# Side-chain edits to an antibody Fv against a Devosia TIGR02301 family protein

Target, a TIGR02301 family protein from Devosia: MDAMARLFKAMIVMLTLGLSASPAMAIDPLYQREMERLAEIMGSLYFLQPLCKAGNTDWRAQMSDLISLDEPDEDRRQRLAGAFNGGYTAYARFHRACTPAAHEALTRLLAEAERTARDIHTRFAE

Starting Fv: VH: QVQLKQSGPGLVQPGGSLSITCTVSGFSLDFYHFHWVRQSPGKGLEWLGVIQPNREITYNTPFTSRLSINKDNSKSQVFFKMNSLQSNDTAIYYCARVPNILDENLQYWGQGTLVTVSA VL: DIQMTQSPVILSVSPGERVSFSCRASQSITYNLHWYQQRTNGSPRLLIKYASTLQSGIPSRFSGSGSGTDFTLSINSVESEDIADYYCQQYLGDTMTFGAGTKLELK

Computed backbone of the complex, before any changes:
């Protein structure tokens, strides 16, 4: 058996293994981590924004709309919902008033939310 | 264990007021939405409103002028008050809670409070 | 508001039969549709959330399907304890709305 035939056979096997090895299982979208972080930020803003009287954006409704458009399976939905809850409770447990620290967190989180949303849109949109 | 226990049934004269207390156990009011829903033969299940963890309230539009929802976190109680009741307000009134802040399904329900408006 | 239309009004079946309940939304709600069971003198009980996810503790003979505007609840082998009213619900819009219900009864 000549070396060229073995090389083609090995190359065909590698190509078929690559295609066959493509996961048939449910895999997170490439943006899942960014979406979880965005959910967490929106949960924190849901607490901090009314605390600091810094606008009237409905962050819960915005996140619910994003999840509906994403149409996640139940596992992904639970992780997104859990991230939102975690972001809310991270501030709600310890903050009773809009201190300077709370206001700084609000400002930083608004900026990060914009960056994260833009990253999802530009890197993973279509 | 999550439990929602409502105050008992009421008989209300036309034009009167209704007050229901939903006492909760097994969780903190600080972290969950509470909904009020009623059920009548004429209109079936009808959403009345919601109070958010941060005390923001949304009423279903037909009830905005006569409905008041509030809560007392220290007593683990959610309050429902409706004024100017008429015969078509006869219904079973429920308090209900979502599983998480983002959820829109009503996993936990009180036992219901029968309210009769007698002519 | 998003109207929820359930059909039929009444289902009469023998034990062991498969039944299906229909719910239609007046506009797309994607997968944001939830199903409830209510037995006589009981509070509503969540069966299916988000169109197809079975709530913990609900028997596997219950299933849900659909998306957009057309949704189905199914019981693959009806048992006597399934005699109840069944409701669908959405809250994707500004107002939470329920279907008028379908009564399941045994012949």
């Amino acid at each position: 058996m000549d070396a060229m035939a073995r090389l083609f056979k090995a190359m065909i096997v590698m190509l078929t293994l690559g295609l066959s090895a493509s996961p048939a299982m449910a895999i997170d979208p490439l943006y899942q981590r960014e979406m979880e972080r965005l959910a967490e930020i929106m949960g924190s803003l849901y607490f901090l924004q009314p605390l600091c009287k810094a606008g009237n954006t409905d962050w819960r409704a915005q996140m619910s709309d994003l999840i509906s458009l994403d149409e996640p399976d139940e596992d992904r939905r639970q992780r997104l919902a859990g991230a939102f809850n975690g972001g809310y409770t991270a501030y709600a447990r310890f903050h009773r008033a809009c201190t300077p620290a709370a206001h700084e967190a609000l400002t930083r989180l608004l900026a990060e939310a914009e960056r994260t949303a833009r990253d999802i849109h530009t890197r993973f949109a279509e | 264990q999550v439990q929602l226990k409502q105050s008992g049934p009421g008989l209300v004269q036309p034009g009167g007021s209704l007050s229901i207390t939903c006492t909760v156990s097994g969780f903190s009011l600080d972290f969950y939405h509470f909904h009020w829903v009623r059920q009548s033969p004429g209109k079936g299940l009808e959403w009345l409103g919601v109070i958010q963890p941060n005390r923001e309230i949304t009423y279903n539009t037909p009830f905005t002028s006569r409905l008041s929802i509030n809560k007392d976190n220290s007593k683990s109680q959610v309050f429902f008050k409706m004024n100017s009741l008429q015969s078509n307000d006869t219904a079973i009134y429920y308090c209900a809670r979502v599983p998480n802040i983002l959820d829109e399904n009503l996993q936990y329900w009180g036992q219901g409070t029968l309210v009769t408006v007698s002519a | 508001d998003i109207q929820m239309t359930q059909s039929p009004v009444i289902l009469s079946v023998s034990p062991g039969e498969r039944v299906s309940f229909s719910c239609r939304a007046s506009q797309s709600i994607t997968y944001n549709l939830h199903w409830y069971q209510q037995r006589t003198n009981g509070s509503p009980r969540l069966l299916i959330k988000y169109a197809s996810t079975l709530q913990s503790g609900i028997p596997s003979r219950f299933s849900g399907s659909g998306s957009g505007t057309d949704f189905t609840l199914s019981i693959n082998s009806v048992e006597s304890e399934d005699i109840a009213d069944y409701y669908c619900q959405q809250y994707l819009g500004d107002t939470m709305t329920f279907g008028a219900g379908t009564k399941l009864e045994l012949k």

The site was largely helical. The Fv's heavy chain (HC) lay against target Tyr46, Arg60, Phe84 and Tyr88, while its light chain (LC) met Ser68, Glu71, Glu74 and Arg77. Binder residues are marked HC or LC, and unmarked residues belong to the target. Numbering is sequential along each chain. All structures and outcomes were computed estimates of the interface and its quality, with no experiment behind them. Each trial edited the working design, the best obtained up to that point.

## 1. HC p.Pro53Tyr

Predicted affinity fell sharply with HC p.Pro53Tyr, and the edit was dropped. The proline, in CDR-H2, had rested against Tyr88. The variant could not be placed reliably on the target, so its contacts were unknown, although the large ring may have lacked room.

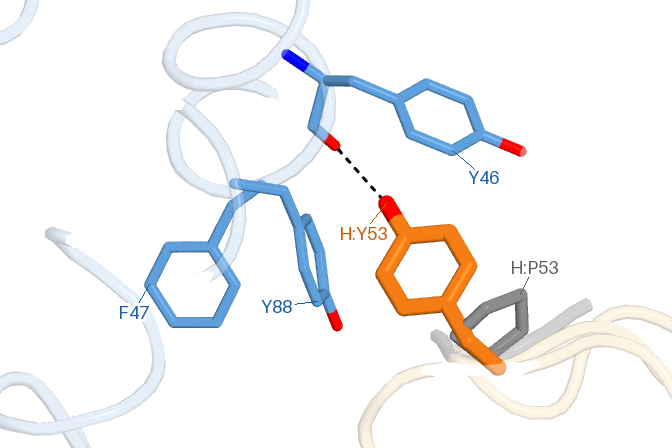
HC p.Pro53Tyr is shown with the old side chain gray, the new one orange, and target Tyr46, Phe47 and Tyr88 blue. The close-ups each come from a single predicted structure, whose polar contacts are dashed; the discussion ignores those that don't recur across predictions.

## 2. HC p.Glu56Lys

HC p.Glu56Lys raised predicted affinity and entered the working design. The CDR-H2 glutamate had only grazed Pro50, whereas lysine formed a salt bridge with Asp58. Offering a positive charge to this acidic loop residue probably accounted for the gain.

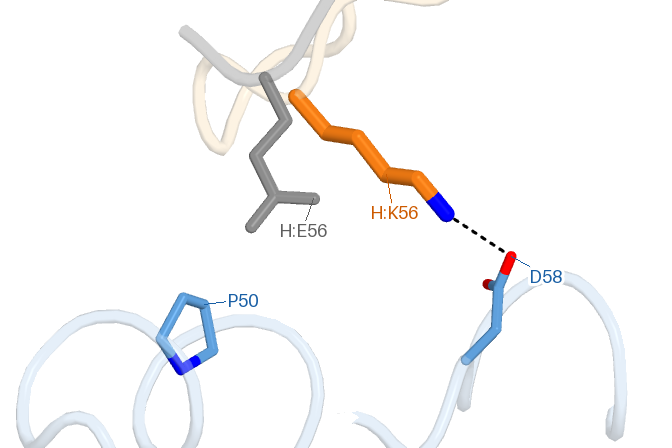
HC p.Glu56Lys is shown with target Pro50 and Asp58.

## 3. HC p.Asp30Arg

HC p.Asp30Arg left predicted affinity about the same and was not kept. The CDR-H1 aspartate had brushed Tyr88. Arginine also reached Ala92 and Arg93, but its contacts were all marginal, apparently too light to matter.

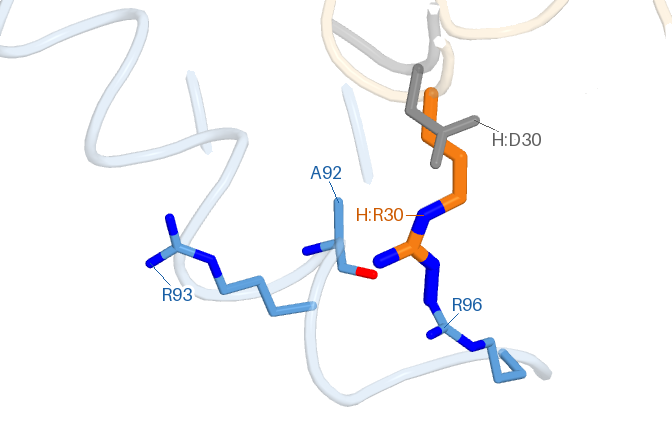
HC p.Asp30Arg is shown with target Ala92, Arg93 and Arg96.

## 4. LC p.Tyr31Ser + LC p.Tyr50Gly

With LC p.Tyr31Ser + LC p.Tyr50Gly, predicted affinity fell, so both tyrosines stayed. LC Tyr31 in CDR-L1 had lain against Glu71, and LC Tyr50 in CDR-L2 against Arg77. Neither small replacement held a contact. The HC Asp103 salt bridge to Arg77 and the LC Thr53 packing against Glu74 also disappeared, suggesting that one or both rings supported neighbouring interactions.

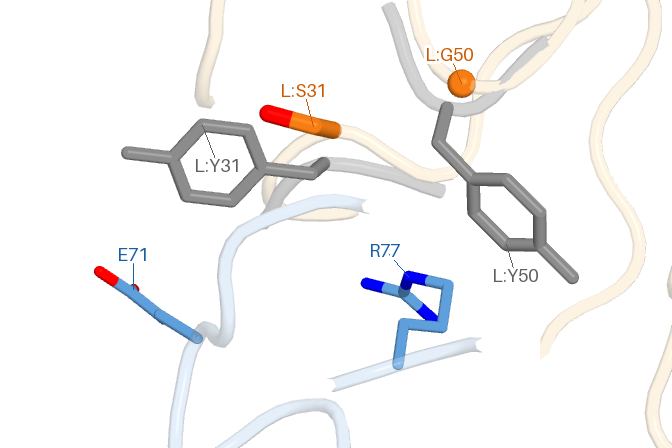
LC p.Tyr31Ser + LC p.Tyr50Gly is shown with target Glu71 and Arg77.

## 5. HC p.Asp103Thr + LC p.Tyr50Val

A steep fall in predicted affinity followed HC p.Asp103Thr + LC p.Tyr50Val, and both edits were discarded. In CDR-H3, threonine lost the aspartate's backbone hydrogen bond to Arg60 and salt bridge to Arg77, while the LC valine still touched Arg77. New salt bridges joined HC Asp30 to Arg96 and HC Glu104 to Arg60, but HC Lys56 parted from Asp58. Such scattered changes suggested a shifted pose, attributable to neither edit alone.

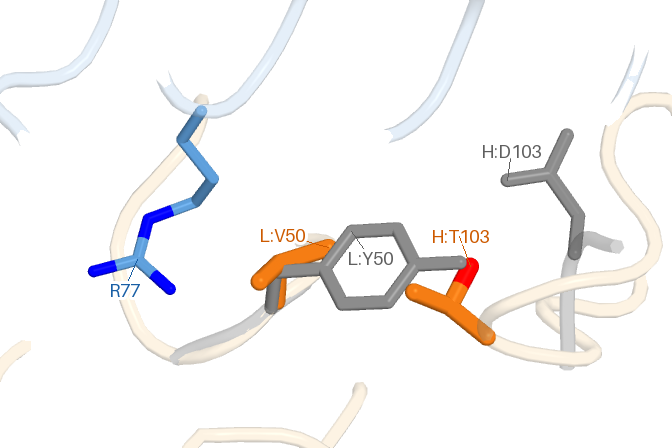
HC p.Asp103Thr + LC p.Tyr50Val is shown with target Arg77, the old binder superimposed on the new pose.

## 6. HC p.Phe31Tyr + HC p.Phe34Val

Predicted affinity held roughly steady under HC p.Phe31Tyr + HC p.Phe34Val, and neither CDR-H1 edit was adopted. HC Tyr31 no longer packed against Arg93 but still covered Tyr88 and Thr89, so either aromatic ring seemed adequate. HC position 34 made no lasting target contact before or after.

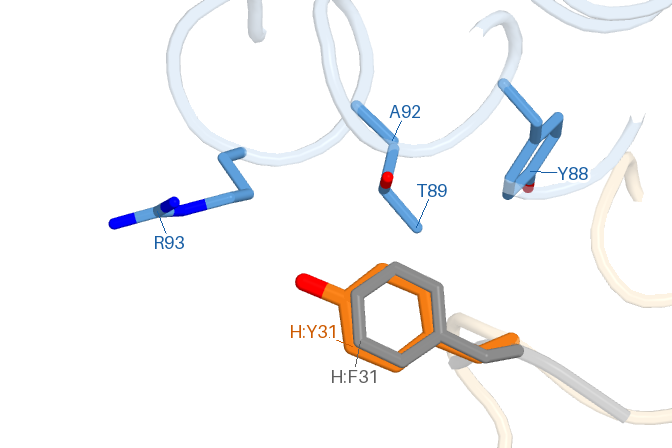
HC p.Phe31Tyr is shown with target Tyr88, Thr89, Ala92 and Arg93.

## 7. HC p.His33Asn + HC p.Glu104Asp

Predicted affinity rose with HC p.His33Asn + HC p.Glu104Asp, and both were carried forward. The CDR-H1 histidine had packed against and hydrogen-bonded to Arg60, whereas asparagine only skimmed Tyr46 and Arg60. In CDR-H3, aspartate gave up the glutamate's faint contacts with Arg60 and Ser64. HC Asn100 gained packing against Asn85, but the contacts did not readily explain the improvement.

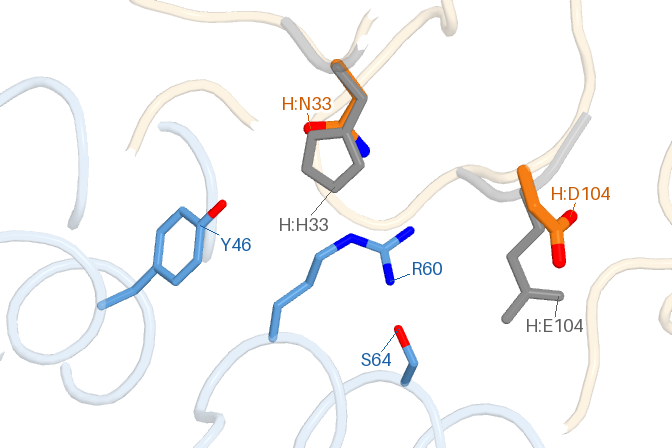
HC p.His33Asn + HC p.Glu104Asp is shown with target Tyr46, Arg60 and Ser64.

## 8. HC p.Asp30Arg

On the updated working design, HC p.Asp30Arg made little difference to predicted affinity and was set aside. A glancing contact with Tyr88 gave way to a positive charge near Arg96. The HC Asp103 backbone hydrogen bond to Arg60 was lost, as were LC contacts with Ser68 and Glu71. These seemingly unfavorable changes did not account for the level outcome.

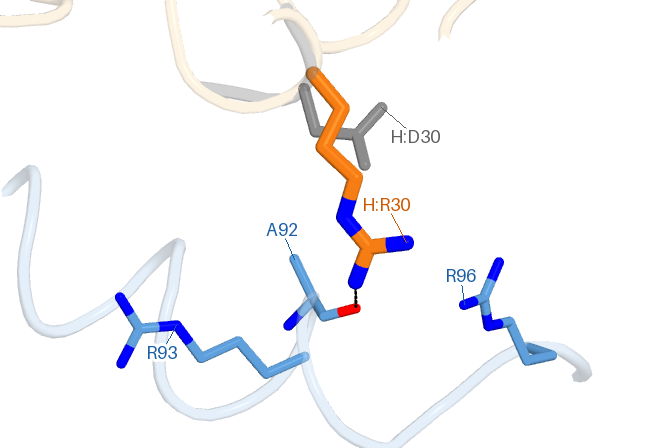
HC p.Asp30Arg is shown with target Ala92, Arg93 and Arg96.

## 9. HC p.Asp30Arg + HC p.Gln52Glu

HC p.Asp30Arg + HC p.Gln52Glu left predicted affinity essentially unchanged, and neither was retained. The arginine again sat near Arg96. In CDR-H2, glutamate preserved the glutamine's hydrogen bond to Tyr46 but brought negative charge close to Asp58. LC Tyr50 gained a hydrogen bond to Arg77 while HC Asp103 lost its backbone bond to Arg60, changes that may have offset each other.

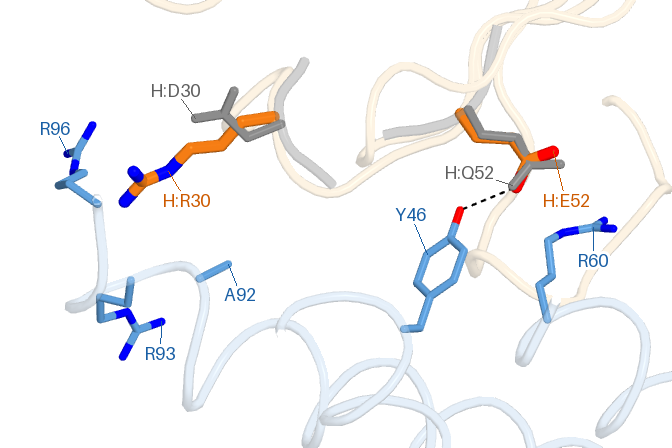
HC p.Asp30Arg + HC p.Gln52Glu is shown with target Tyr46, Arg60, Ala92, Arg93 and Arg96.

## 10. HC p.Ile101Leu

HC p.Ile101Leu lowered predicted affinity and was rejected. The CDR-H3 isoleucine had nestled among Tyr46, Arg60, Phe84, Asn85 and Tyr88. Leucine kept the aromatic contacts but lost packing against Arg60 and a backbone hydrogen bond to Asn85. HC Pro53 and HC Asn100 also lost packing, against Tyr46 and Asn85 respectively. Because the two side chains are equal in size, branching was the likely cause.

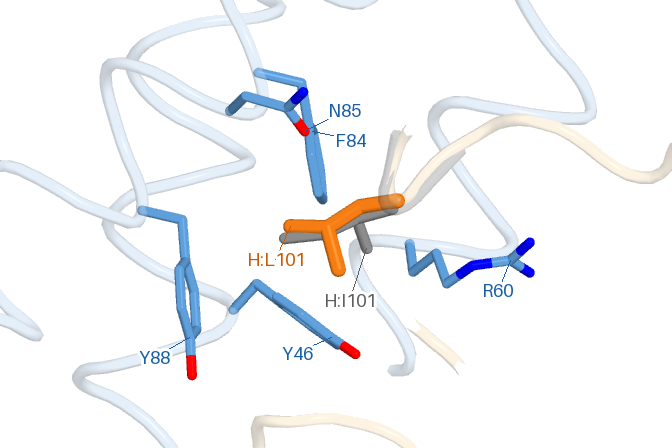
HC p.Ile101Leu is shown with target Tyr46, Arg60, Phe84, Asn85 and Tyr88.

## 11. HC p.Pro53Ile + HC p.Asn100Ser

Predicted affinity fell with HC p.Pro53Ile + HC p.Asn100Ser, leaving the working design as it was. Isoleucine met Tyr46 and Tyr88, as proline had. In CDR-H3, the shorter serine lost the asparagine's hydrogen bond and packing with Asn85, and HC Ile101 lost its backbone bond to that residue. Either the looser hold on Asn85 or added bulk at HC position 53 could have been responsible.

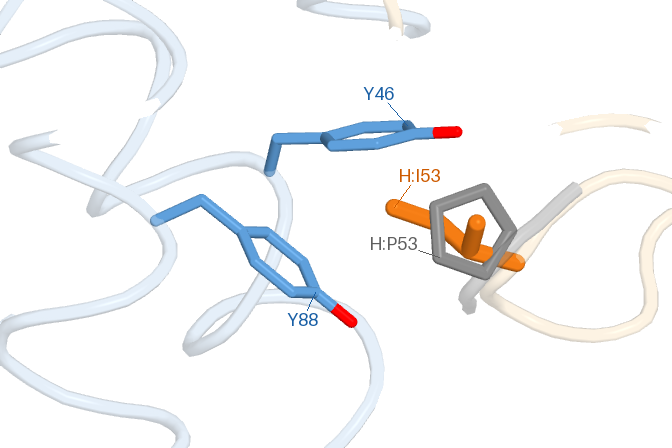
HC p.Pro53Ile is shown with target Tyr46 and Tyr88.

## 12. HC p.Pro53Ala + HC p.Asp103Ser

HC p.Pro53Ala + HC p.Asp103Ser brought a rise in predicted affinity, and both joined the working design. Alanine stayed against Tyr88 and added a backbone hydrogen bond to it, while HC Gln52 took up packing against Tyr46. Serine kept the backbone bond to Arg60, which threonine had lost in trial 5. The salt bridge to Arg77 and the HC Asn100 contacts with Asn85 disappeared, so neither was indispensable. Small side chains may have let the backbone settle favorably, although neither edit was tested alone.

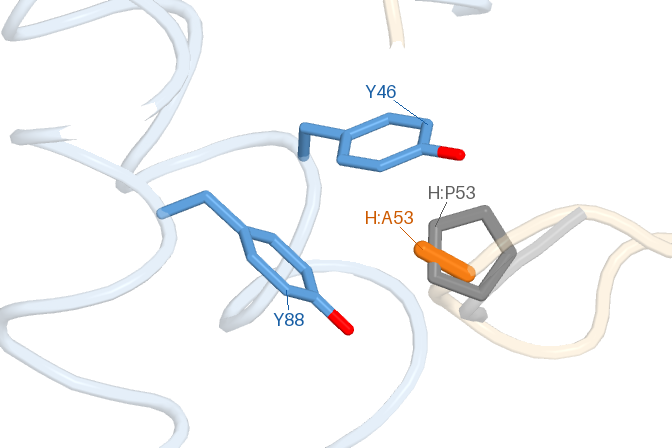
HC p.Pro53Ala is shown with target Tyr46 and Tyr88.

## 13. HC p.Asp30Arg + HC p.Gln52Glu

Predicted affinity scarcely moved when HC p.Asp30Arg + HC p.Gln52Glu was applied to this background, and the pair was dropped. Arginine traded the aspartate's backbone hydrogen bond to Tyr88 for faint contacts with Tyr88 and Ala92. Glutamate, again near Asp58, kept the hydrogen bond to Tyr46 but not the packing. Both positions appeared tolerant of altered charge.

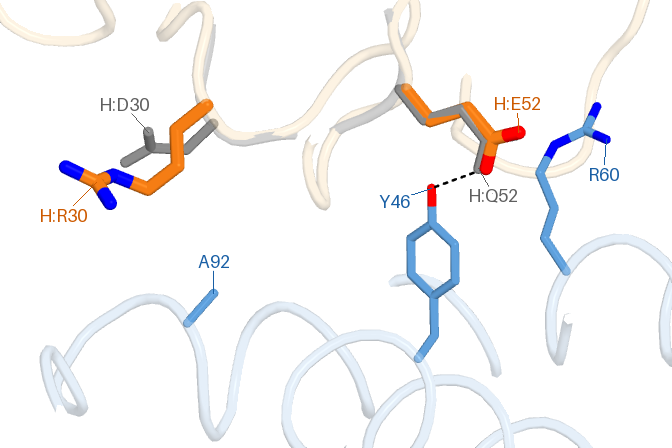
HC p.Asp30Arg + HC p.Gln52Glu is shown with target Tyr46, Arg60 and Ala92.

## 14. HC p.Gln52Glu + HC p.Ile101Leu

With HC p.Gln52Glu + HC p.Ile101Leu, predicted affinity stayed about level, and neither was kept. Glutamate behaved as in trial 13. Leucine again lost packing against Arg60, but this time gained packing and a backbone hydrogen bond with Asn85. That compensation may explain the contrast with trial 10, though both the background and the accompanying edit differed.

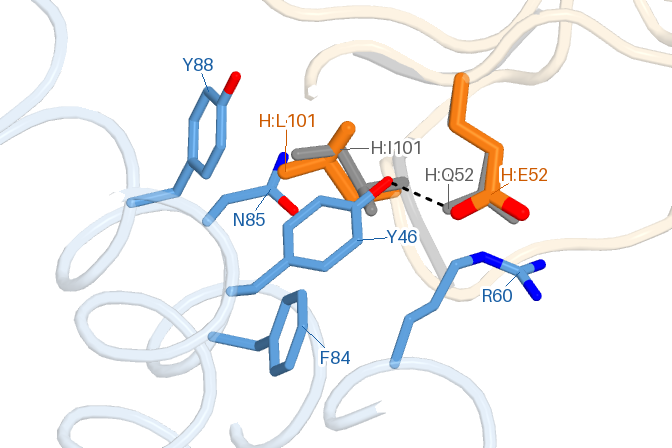
HC p.Gln52Glu + HC p.Ile101Leu is shown with target Tyr46, Arg60, Phe84, Asn85 and Tyr88.

## 15. HC p.Phe31Asn + HC p.Asn54Asp

HC p.Phe31Asn + HC p.Asn54Asp caused a large fall in predicted affinity and was discarded. HC Asn31 made a backbone hydrogen bond to Asn85 but lacked the ring's packing against Tyr88 and Thr89. In CDR-H2, HC Asp54 still engaged Tyr46 but lost the hydrogen bond to its backbone and the contact with Pro50, perhaps because aspartate lacks an amide donor. The working design's salt bridge from HC Asp104 to Arg60 also broke. The two edits' effects could not be separated.

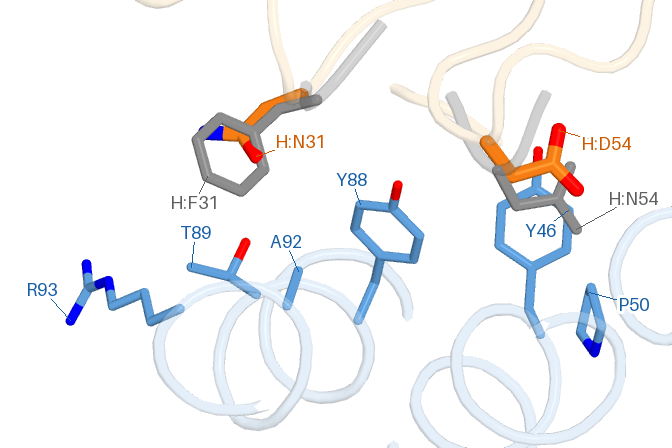
HC p.Phe31Asn + HC p.Asn54Asp is shown with target Tyr46, Pro50, Tyr88, Thr89, Ala92 and Arg93.

## The final design and the target's preferences

The best design came from trial 12, with predicted affinity far above the start and a confidently modelled interface. It carried HC p.His33Asn + HC p.Pro53Ala + HC p.Glu56Lys + HC p.Asp103Ser + HC p.Glu104Asp.

Final Fv: VH: QVQLKQSGPGLVQPGGSLSITCTVSGFSLDFYNFHWVRQSPGKGLEWLGVIQANRKITYNTPFTSRLSINKDNSKSQVFFKMNSLQSNDTAIYYCARVPNILSDNLQYWGQGTLVTVSA VL: DIQMTQSPVILSVSPGERVSFSCRASQSITYNLHWYQQRTNGSPRLLIKYASTLQSGIPSRFSGSGSGTDFTLSINSVESEDIADYYCQQYLGDTMTFGAGTKLELK

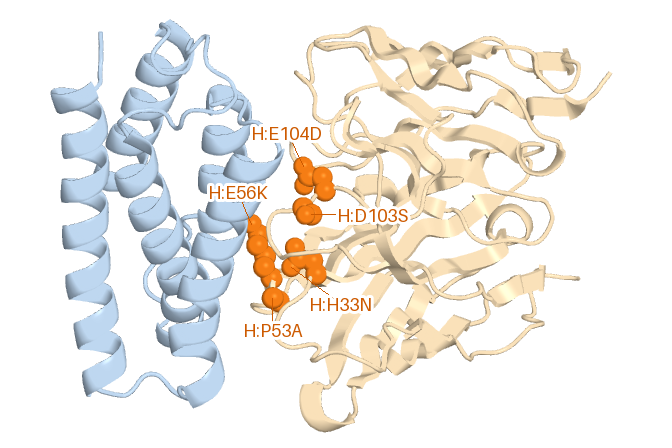
The final complex is shown with the target pale blue, the binder pale orange and side chains differing from the start as orange spheres.

The predictions favored a hydrophobic CDR-H3 centre, with HC Ile101 among Tyr46, Phe84 and Tyr88, and the unedited HC Leu102 against Met63, Ala81 and Phe84. Arg60 was held by backbone hydrogen bonds from HC residues 101 to 103 and a salt bridge from HC Asp104, which had arrived together with HC Asn33.

Around this centre, they favored a positive charge at HC 56 facing Asp58 and, as a pair, alanine at HC 53 and serine at HC 103. The stronger predictions also retained an aromatic ring at HC 31, an amide at HC 54, a hydrogen-bonding partner for Tyr46 at HC 52, and tyrosines at LC 31 and LC 50.

They disfavored variants with bulk at HC 53, with both LC rings removed, or with the HC 31 ring and HC 54 amide lost together. Leucine at HC 101 was at best neutral, and arginine at HC 30 or glutamate at HC 52, each near like charges on the target, offered no predicted benefit.